Reading an antibody interface on a carrier domain

The target is a carrier domain-containing protein, and the chain shown may be one domain of it. Carrier domains typically hold chemical intermediates on a flexible arm attached to a serine.

Target sequence: MKEQEVITIITKIFQDTFPELKGSDLDMEKHHEDFERWDSFTHMDLISKVEEAFEIVLEIDEVIALHTPNAFVHLVLSKKGS

The binder is an antibody Fv, made of a heavy chain variable domain (H:) and a light chain variable domain (L:). Residues with those prefixes belong to the binder, and residues without a prefix belong to the target. Numbering runs sequentially along each chain, not by an antibody scheme.

Starting design: VH: EVQLLESGGGLVQPGGSLRLSCAASGFTFSSNWMAWVRQAPGKGLEWVSRISKDGSYIHYADSVKGRFTISRDNSKNTLYLQMNSLRAEDTAVYYCAGEDSSGGKDDGVPFFDLFDHWGQGTLVTVSS VL: DIQMTQSPSSLSASVGDRVTITCRASQSVKFLLAWYQQKPGKAPKLLIYKASTLHTGVPSRFSGSGSGTEFSLTISGLQPDDFATYYCQQNKSPSLTFGQGTKVEIK

Computed backbone of the complex, before any changes:
């Protein structure tokens, strides 16, 4: 998959998960601690949506390393071999 | 030292109302999710409700949804639980709980929605 | 809701014993599983989170393992301070749930 396709899908997943992003650009480097609603529940919701959208399975070590939206992009690119 | 102090428990008839308070000190209250967890006499723990740092994001257990309202006042370092339409099965010790842990600063993992600080509890008895 | 079932409901053990408590989830919670200790008349105390990570100040004789639907808490070399009730808790779903508890009693 091309990087821009992954960014588009990841951005939509974040916008669907975080209502406060309505009408706003997603800062791909924003750390999870700076999202008011990024807790363990929303993290696992993001994981589930990413696993479904890209037909991948994430390992525990990979899940705990996802600190920013851009980290999701890079992980997906790594998993898809692009 | 972190302290959470619940108050407002007591005896109430079915259908009645109570408001619980939890006074917090020893940590930055406004930087922590807060929760209520209850324990019926001789029984296990049951989560009741959670509230985000600024109060904009709230979850309830199905057993209390529509009857209980969680809120917080960050200027007073106080968590609240308004309990309406009380039932006998609401009889329990109610604990205020929160996350005051960075969870290991270098970890940076968003998985620390855990109850690492607890109050002493306040008893609510719902009986006719 | 995700049902959390602990086994056994109670056990008797001696100081120095190795005890294992299990917790089963009705659906996968991945690694989002915590363990708490509660002594009579006291509030619960967090022991373990992320299935296997010890909370600050918890003795190394406590260990957690498992993922998905099957988890365990092990106490290696049981001490007098460890006689308590233990609860597992999932935090994968917004509807947080606890196991029913396991009471560890002195033999």
């Amino acid at each position: 998959m091309k990087e821009q396709e992954v960014i588009t899908i990841i951005t939509k997943i974040f916008q669907d998960t975080f209502p406060e992003l309505k009408g706003s650009d997603l800062d791909m480097e924003k750390h999870h601690e700076d999202f008011e609603r990024w807790d363990s529940f929303t993290h696992m919701d993001l994981i589930s949506k990413v696993e479904e959208a890209f037909e991948i399975v994430l390992e525990i070590d990979e899940v705990i390393a996802l600190h920013t939206p851009n980290a999701f992009v890079h992980l997906v690119l790594s998993k898809k071999g692009s | 030292e972190v302290q959470l102090l619940e108050s407002g428990g007591g005896l109430v008839q079915p259908g009645g109302s109570l408001r619980l308070s939890c006074a917090a000190s020893g940590f930055t209250f406004s930087s922590n999710w807060m929760a209520w967890v209850r324990q019926a006499p001789g029984k296990g723990l049951e989560w009741v409700s959670r509230i985000s740092k600024d109060g904009s994001y709230i979850h309830y257990a199905d057993s209390v949804k529509g009857r209980f309202t969680i809120s917080r006042d960050n200027s007073k370092n106080t968590l609240y639980l308004q309990m309406n339409s009380l039932r006998a099965e609401d009889t329990a010790v109610y604990y205020c709980a929160g996350e005051d842990s960075s969870g290991g600063k270098d970890d940076g993992v968003p998985f620390f929605d855990l109850f690492d600080h607890w109050g002493q509890g306040t008893l609510v008895t719902v009986s006719s | 809701d995700i049902q959390m079932t602990q086994s056994p409901s109670s056990l008797s053990a001696s100081v120095g014993d190795r005890v294992t408590i299990t917790c089963r989830a009705s659906q996968s919670v991945k690694f989002l599983l915590a363990w708490y200790q509660q002594k009579p008349g006291k509030a619960p105390k967090l022991l373990i989170y992320k299935a296997s990570t010890l909370h600050t100040g918890v003795p190394s004789r406590f260990s957690g393992s498992g993922s998905g639907t099957e988890f365990s808490l092990t106490i290696s070399g049981l001490q007098p301070d460890d006689f308590a009730t233990y609860y597992c808790q999932q935090n994968k779903s917004p509807s947080l749930t606890f196991g029913q508890g396991t009471k560890v009693e002195i033999k």

Every structure and outcome here is a model's computed view of the interface, not a laboratory result. The starting design has no dependable predicted placement on the target, so its contacts cannot be read. It is the first baseline. Each trial tests several mutations together against the current baseline, and a variant replaces the baseline only if it is predicted to bind better.

Trial 1. Comment on whether H:D54->S (second heavy loop) + H:V109->I (third heavy loop) + L:K30->R (first light loop) favours or disfavours binding to the target. Prediction: It favours binding, by a plain margin, and all three mutations enter the baseline. A readable interface now appears. H:S54 hydrogen-bonds to E36, also through its backbone. H:I109 packs against H32, H43, I64 and H67. L:R30 lies against M44, forms a salt bridge with E51 and hydrogen-bonds to the backbone of L58. A likely reason is charge: the binder loses a negative group near E36 and has a positive one at E51. The trial cannot divide the credit.

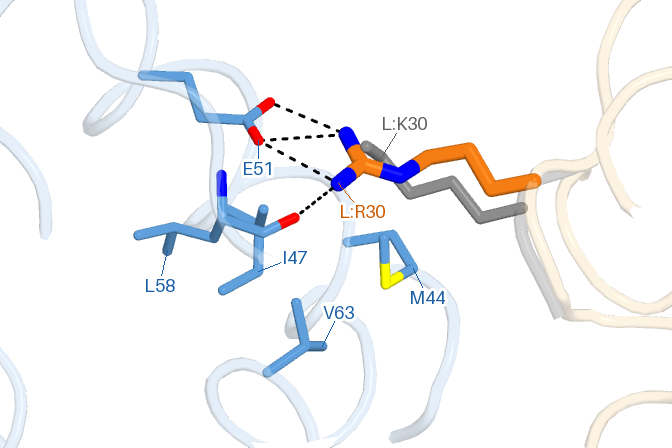
Close-up of L:K30->R, with the old side chain gray, the new one orange, and the target's M44, I47, E51, L58 and V63 blue. Dashes in these pictures mark polar contacts in a single prediction; the discussion ignores those that don't recur across predictions.

Trial 2. Evaluate H:G108->P (third heavy loop) + L:R30->N (first light loop) + L:S93->A (third light loop): better binder, worse binder, or equivalent? Prediction: Worse binder, plainly, so the baseline stays. In the baseline, H:G108 only grazes H67 and L:S93 only grazes F41, while L:R30 holds M44, E51 and the backbone of L58. The variant has no reliable placement, so its new contacts are unknown. Asparagine is uncharged and cannot replace the salt bridge to E51, which may contribute to the loss.

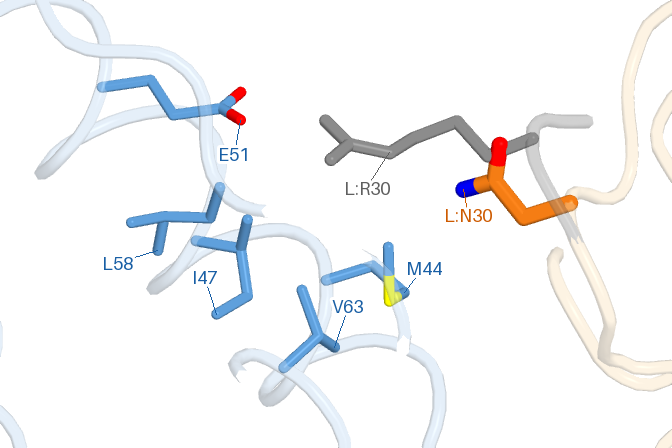
Close-up of L:R30->N, with the target's M44, I47, E51, L58 and V63.

Trial 3. Is binding to the target enhanced by the H:Y57->H (second heavy loop) + H:I109->N + H:F112->L (both third heavy loop) variant? Prediction: No, diminished, by a plain margin; the baseline is kept. H:Y57 packs on E36 and R37, and its histidine replacement keeps R37, adding a hydrogen bond there. H:I109 loses its steady contacts with H32, H43, I64 and H67 on becoming asparagine. H:F112 packs on I64, whereas leucine merely brushes S40. The likely weakness is the loss of nonpolar surface in the third heavy loop.

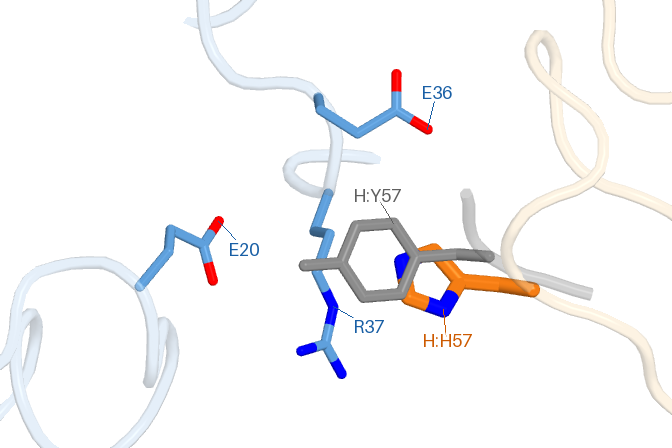
Close-up of H:Y57->H, with the target's E20, E36 and R37.

Trial 4. I only have budget for variants that improve binding. Does H:K53->R (second heavy loop) + L:R30->M (first light loop) + L:P94->M (third light loop) qualify? Prediction: It doesn't; binding goes down sharply, and the baseline stands. There, H:K53 hydrogen-bonds to the backbone of E33, L:R30 holds E51, and L:P94 packs on F41. No dependable placement emerges for the variant, so the fate of each contact is unknown. Methionine can lie against M44 but has no charge to offer E51, a plausible part of the problem.

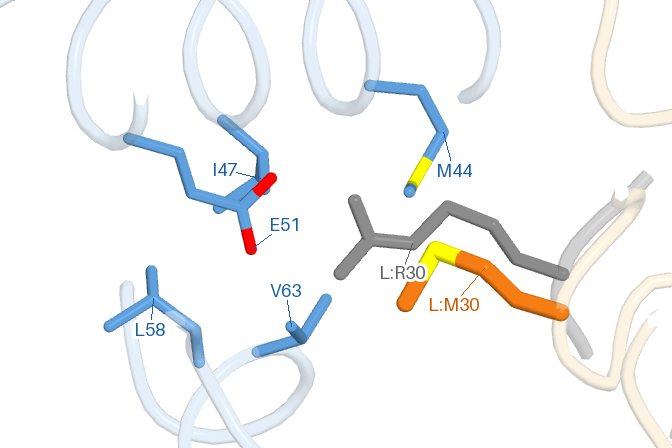
Close-up of L:R30->M, with the target's M44, I47, E51, L58 and V63.

Trial 5. Gain, loss or no change from H:S52->T (second heavy loop) + L:F31->V (first light loop) + L:K92->P (third light loop)? Prediction: Loss, and a large one; nothing is carried forward. In the baseline, H:S52 hydrogen-bonds to E36, L:F31 packs on I60, V63 and I64, and L:K92 lightly touches F41 and M44. The variant's placement is too uncertain to show replacements. Valine is smaller than phenylalanine and has no ring, so it probably covers less of that greasy patch.

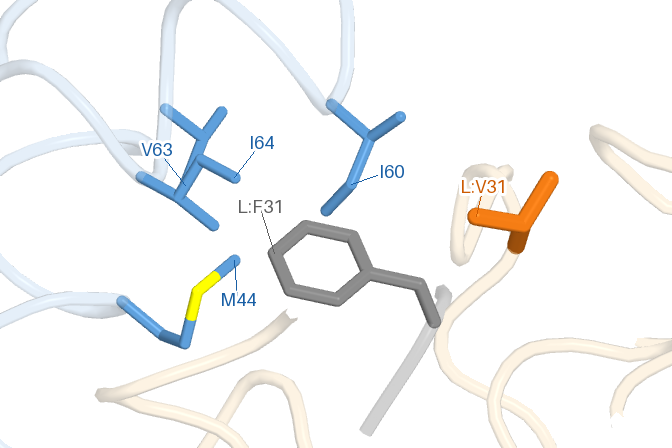
Close-up of L:F31->V, with the target's M44, I60, V63 and I64.

Trial 6. Would H:G108->Y (third heavy loop) + L:L32->W (first light loop) + L:P94->F (third light loop) help or hurt the interaction with the target? Prediction: Hurt, by a large margin, leaving the baseline unchanged. The residues replaced are H:G108, with a glancing touch on H67, L:L32, packed on M44, and L:P94, packed on F41. The variant again lacks a trustworthy placement. All three new side chains are bulkier, so crowding is a reasonable suspicion, though no contact confirms it.

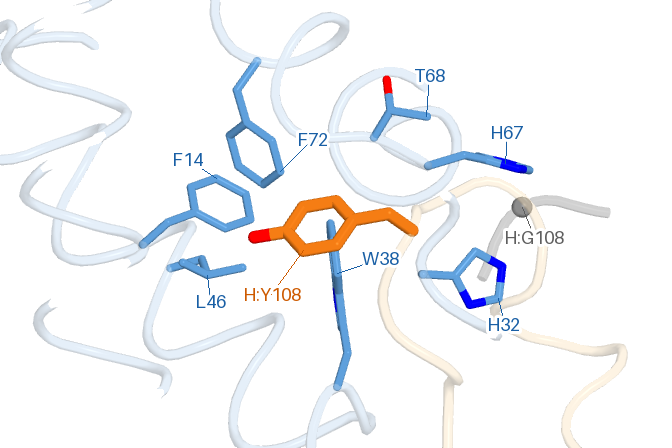
Close-up of H:G108->Y, with the variant laid onto the earlier design's pose and the target's F14, H32, W38, L46, H67, T68 and F72 shown.

Trial 7. Comment on whether H:W33->Y (first heavy loop) + H:D106->G + H:F111->G (both third heavy loop) favours or disfavours binding to the target. Prediction: It favours binding, by a large margin, and all three mutations join the baseline. H:Y33 still packs on D39, as the tryptophan did, and adds a hydrogen bond to the backbone of E36. H:G106 gains only a light touch on H67. H:F111 had packed on W38, D39 and H43; its glycine replacement instead makes a backbone hydrogen bond to S40. H:I109 now reaches D39 too. Small glycines may let the loop settle closer, but the three effects are not separated.

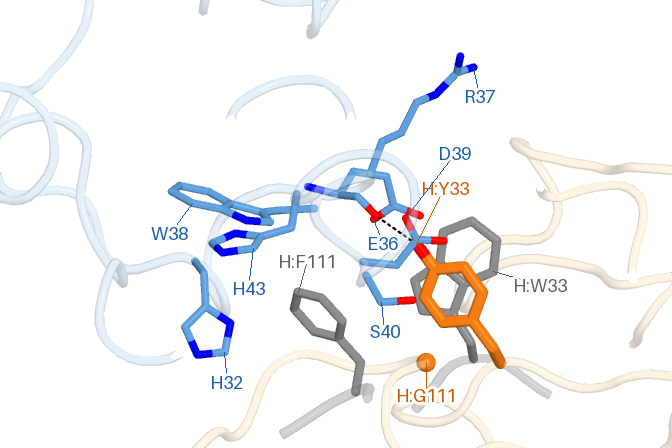
Close-up of H:F111->G and H:W33->Y, with the target's H32, E36, R37, W38, D39, S40 and H43.

Trial 8. Evaluate H:I109->N + H:F112->N (both third heavy loop) + L:N91->V (third light loop): better binder, worse binder, or equivalent? Prediction: Worse binder, by a large margin; the baseline holds. H:I109 had packed on H32, D39, H43 and H67, and asparagine keeps only a hydrogen bond to H67. H:F112 had packed on S40, H43 and M44, and its replacement has no steady contact. L:V91 exchanges packing on F41 for a backbone hydrogen bond to S40. Small polar side chains probably cannot replace the nonpolar cover lost from the heavy loop.

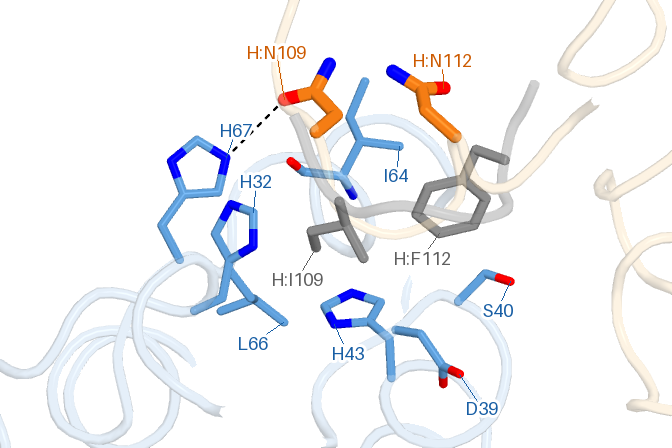
Close-up of H:I109->N and H:F112->N, with the target's H32, D39, S40, H43, I64, L66 and H67.

Trial 9. Is binding to the target enhanced by the H:Y33->R (first heavy loop) + H:Y57->M (second heavy loop) + H:I109->L (third heavy loop) variant? Prediction: No, strongly diminished, and the baseline remains. H:R33 loses the contacts with E36 and D39, despite carrying a charge opposite to theirs. H:M57 keeps R37 and adds D39. H:L109 retains H32 and H67 but gives up D39 and H43. Leucine is about as greasy as isoleucine but branches differently, so shape may matter at 109.

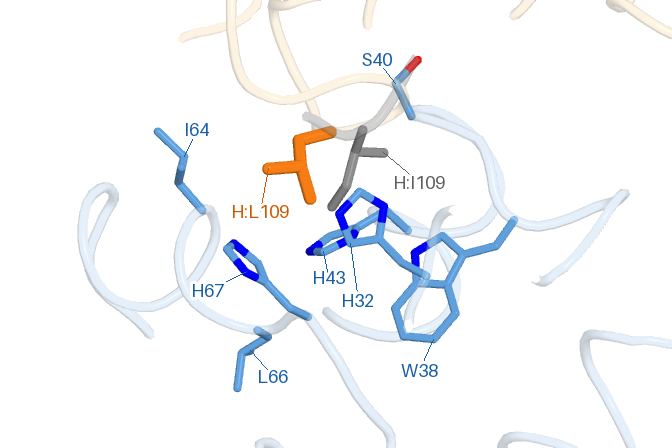
Close-up of H:I109->L, with the target's H32, W38, S40, H43, I64, L66 and H67.

Trial 10. I only have budget for variants that improve binding. Does H:F112->Q (third heavy loop) + L:R30->P + L:F31->I (both first light loop) qualify? Prediction: It doesn't; binding goes down by a large margin, and the baseline is retained. The whole placement shifts. H:Q112 just grazes E33, L:P30 grazes M44 and I60, and L:I31 keeps I60 but loses M44, V63 and I64. The unchanged H:I109 also loses H32, D39 and H43. Proline cannot form the salt bridge to E51, one probable cost among several.

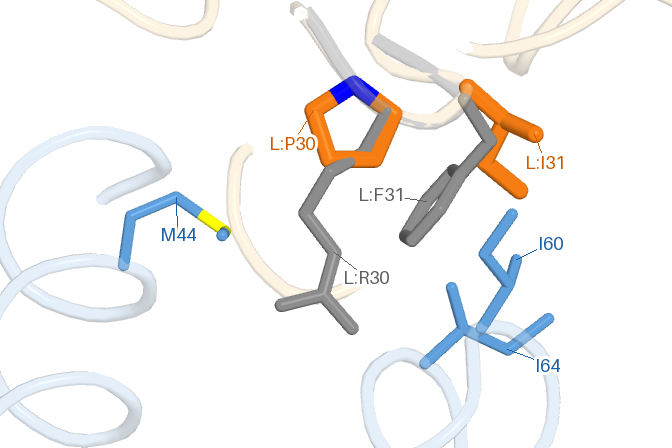
Close-up of L:F31->I and L:R30->P, with the old binder laid onto the new pose and the target's M44, I60 and I64 shown.

Trial 11. Gain, loss or no change from H:I109->P + H:G111->F (both third heavy loop) + L:R30->K (first light loop)? Prediction: Loss, again large, with no change to the baseline. H:P109 holds H43 and gains I64 but drops H32, D39 and H67. H:F111 packs on S40 in place of the glycine's backbone hydrogen bond, and neighbouring H:P110 loses its own backbone bond to S40. L:K30 keeps M44 and the salt bridge to E51, though not the bond to L58. Since that charge pairing survives, the main damage probably lies elsewhere.

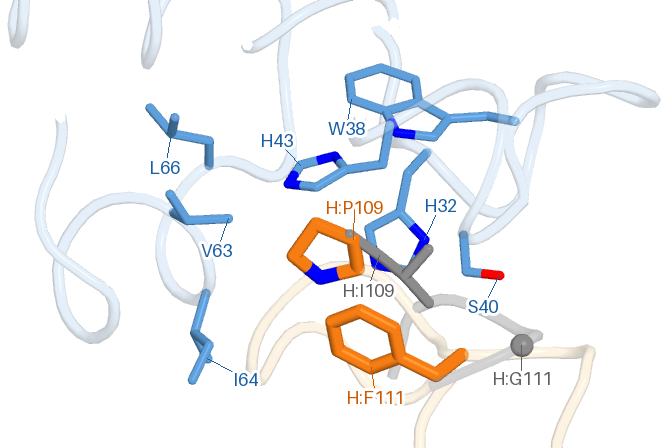
Close-up of H:I109->P and H:G111->F, with the target's H32, W38, S40, H43, V63, I64 and L66.

Trial 12. Would H:Y33->R (first heavy loop) + H:R50->N (second heavy loop) + L:P94->F (third light loop) help or hurt the interaction with the target? Prediction: Hurt, by a large margin; the baseline is unchanged. In it, H:Y33 meets E36 and D39, H:R50 forms a salt bridge with D39 and packs on F41, and L:P94 also packs on F41. The variant has no confident placement to compare. Uncharged asparagine cannot form the salt bridge to D39, which likely matters.

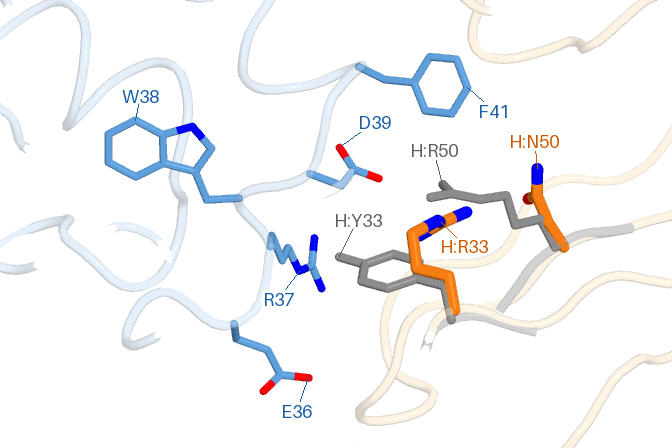
Close-up of H:Y33->R and H:R50->N, with the variant laid onto the earlier design's pose and the target's E36, R37, W38, D39 and F41 shown.

Trial 13. Comment on whether H:S52->G (second heavy loop) + H:G108->Y + H:I109->T (both third heavy loop) favours or disfavours binding to the target. Prediction: It disfavours binding, plainly, so the baseline continues. H:G52 grazes E36 just as the serine did. H:Y108 brushes H32, I64 and H67, where glycine brushed only H32. H:T109 packs on I64 alone, losing H32, D39, H43 and H67, while H:P110 picks up H32 and H43. Threonine is more polar than isoleucine and probably makes a poorer nonpolar anchor.

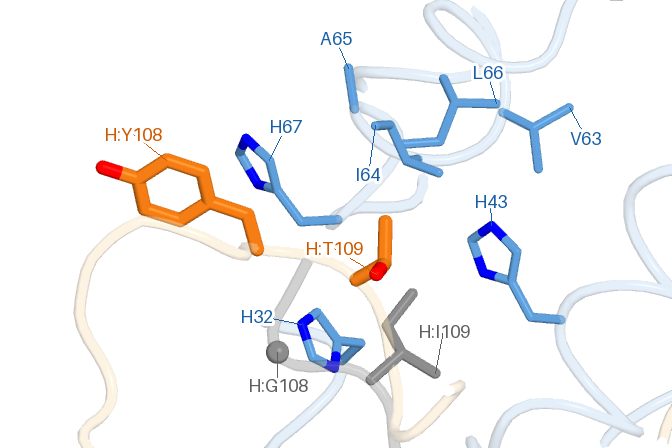
Close-up of H:I109->T and H:G108->Y, with the target's H32, H43, V63, I64, A65, L66 and H67.

Trial 14. Evaluate H:R50->E + H:Y57->V (both second heavy loop) + L:R30->Y (first light loop): better binder, worse binder, or equivalent? Prediction: Worse binder, by a large margin, and the baseline stays. H:E50 still packs on F41 but puts a negative charge near D39, where arginine had formed a salt bridge. H:V57 keeps its packing on R37. L:Y30 packs on M44, I47 and E51 and hydrogen-bonds to E51, yet the salt bridge is gone. Repulsion between H:E50 and D39 is a likely contributor.

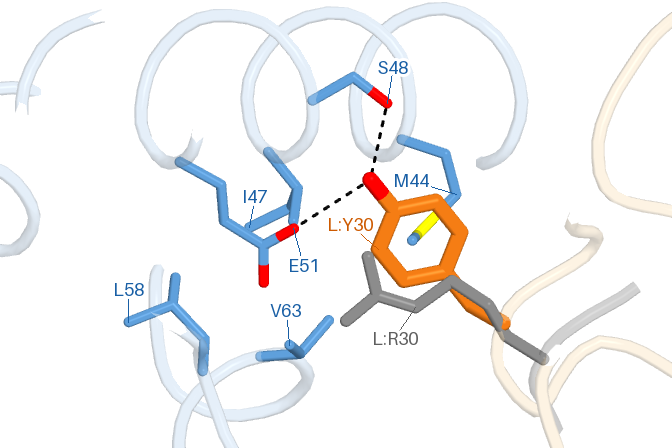
Close-up of L:R30->Y, with the target's M44, I47, S48, E51, L58 and V63.

Trial 15. Is binding to the target enhanced by the H:I109->V + H:P110->H (both third heavy loop) + L:P94->V (third light loop) variant? Prediction: No, greatly diminished; the baseline survives. Its H:I109 packs on H32, D39, H43 and H67, H:P110 packs on D39 and shares a backbone-to-backbone hydrogen bond with S40, and L:P94 packs on F41. With no reliable placement for the variant, the contacts cannot say which change costs most. Valine is slightly smaller than isoleucine, so it may fill its site less well.

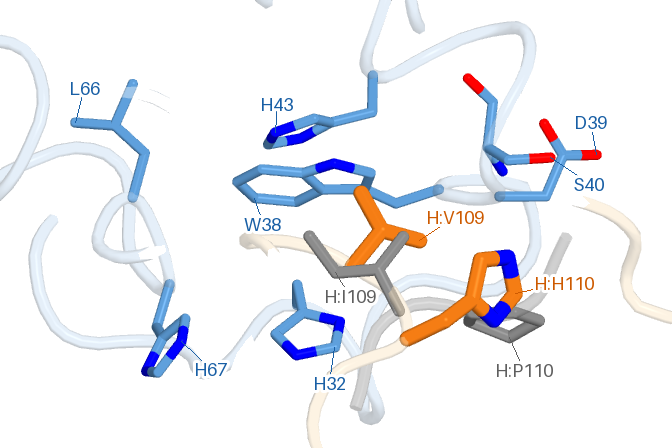
Close-up of H:I109->V and H:P110->H, with the target's H32, W38, D39, S40, H43, L66 and H67.

Trial 16. I only have budget for variants that improve binding. Does H:S31->K (first heavy loop) + H:D116->A (third heavy loop) + L:K92->Y (third light loop) qualify? Prediction: It qualifies; binding goes up by a plain margin, and all three mutations enter the baseline. Neither H:31 nor H:116 has a steady target contact before or after, so contacts do not explain any effect from them. L:K92 only grazes F41, whereas L:Y92 packs on M44. Tyrosine's aromatic ring probably suits that nonpolar neighbour better. The gain comes despite losing the H:G111 bond to S40 and the L:N91 packing on F41.

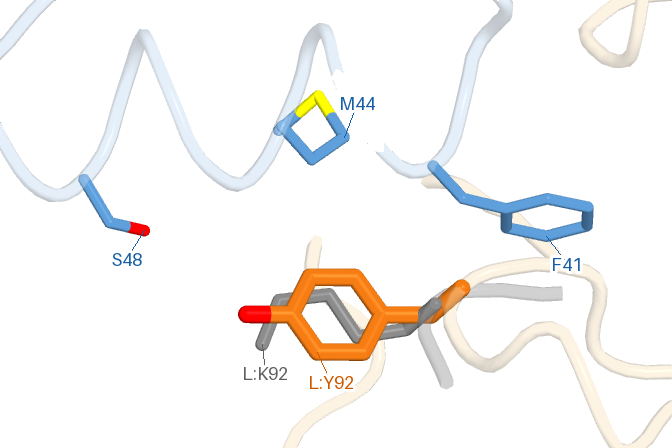
Close-up of L:K92->Y, with the target's F41, M44 and S48.

The trial 16 variant is the best design overall, predicted to bind far better than the start, with a confident computed interface.

Final design: VH: EVQLLESGGGLVQPGGSLRLSCAASGFTFSKNYMAWVRQAPGKGLEWVSRISKSGSYIHYADSVKGRFTISRDNSKNTLYLQMNSLRAEDTAVYYCAGEDSSGGKGDGIPGFDLFAHWGQGTLVTVSS VL: DIQMTQSPSSLSASVGDRVTITCRASQSVRFLLAWYQQKPGKAPKLLIYKASTLHTGVPSRFSGSGSGTEFSLTISGLQPDDFATYYCQQNYSPSLTFGQGTKVEIK

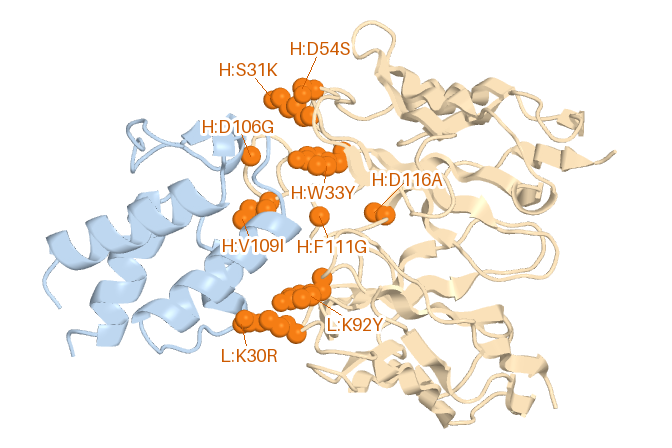
The whole final complex, with the target pale blue, the binder pale orange, and the side chains that differ from the start shown as orange spheres.

What this target wants from a binder is a greasy core framed by well-placed charge. The predictions favor isoleucine at H:109, against H32, D39, H43 and H67; asparagine, leucine, proline, threonine and valine all appear in losing variants. They also favor phenylalanine at H:112 and L:31, the latter covering M44, I60, V63 and I64, and proline at L:94 against F41.

Positive charge belongs opposite the target's acids: arginine at H:50 for D39 and at L:30 for E51. Charge alone is not enough, since lysine at L:30 keeps its salt bridge in a losing variant and arginine at H:33 appears only in losing ones. Tyrosine is the favored choice at H:33, beside D39, and at L:92, on M44. Serines at H:52, H:54 and H:56 offer small polar partners to E36.

Avoid acidic side chains near D39 and E36, polar replacements in the greasy core, and bulk at H:108 and H:111, where glycine is favored. Because mutations were always tested in groups, these are patterns to weigh, not proven effects of single residues.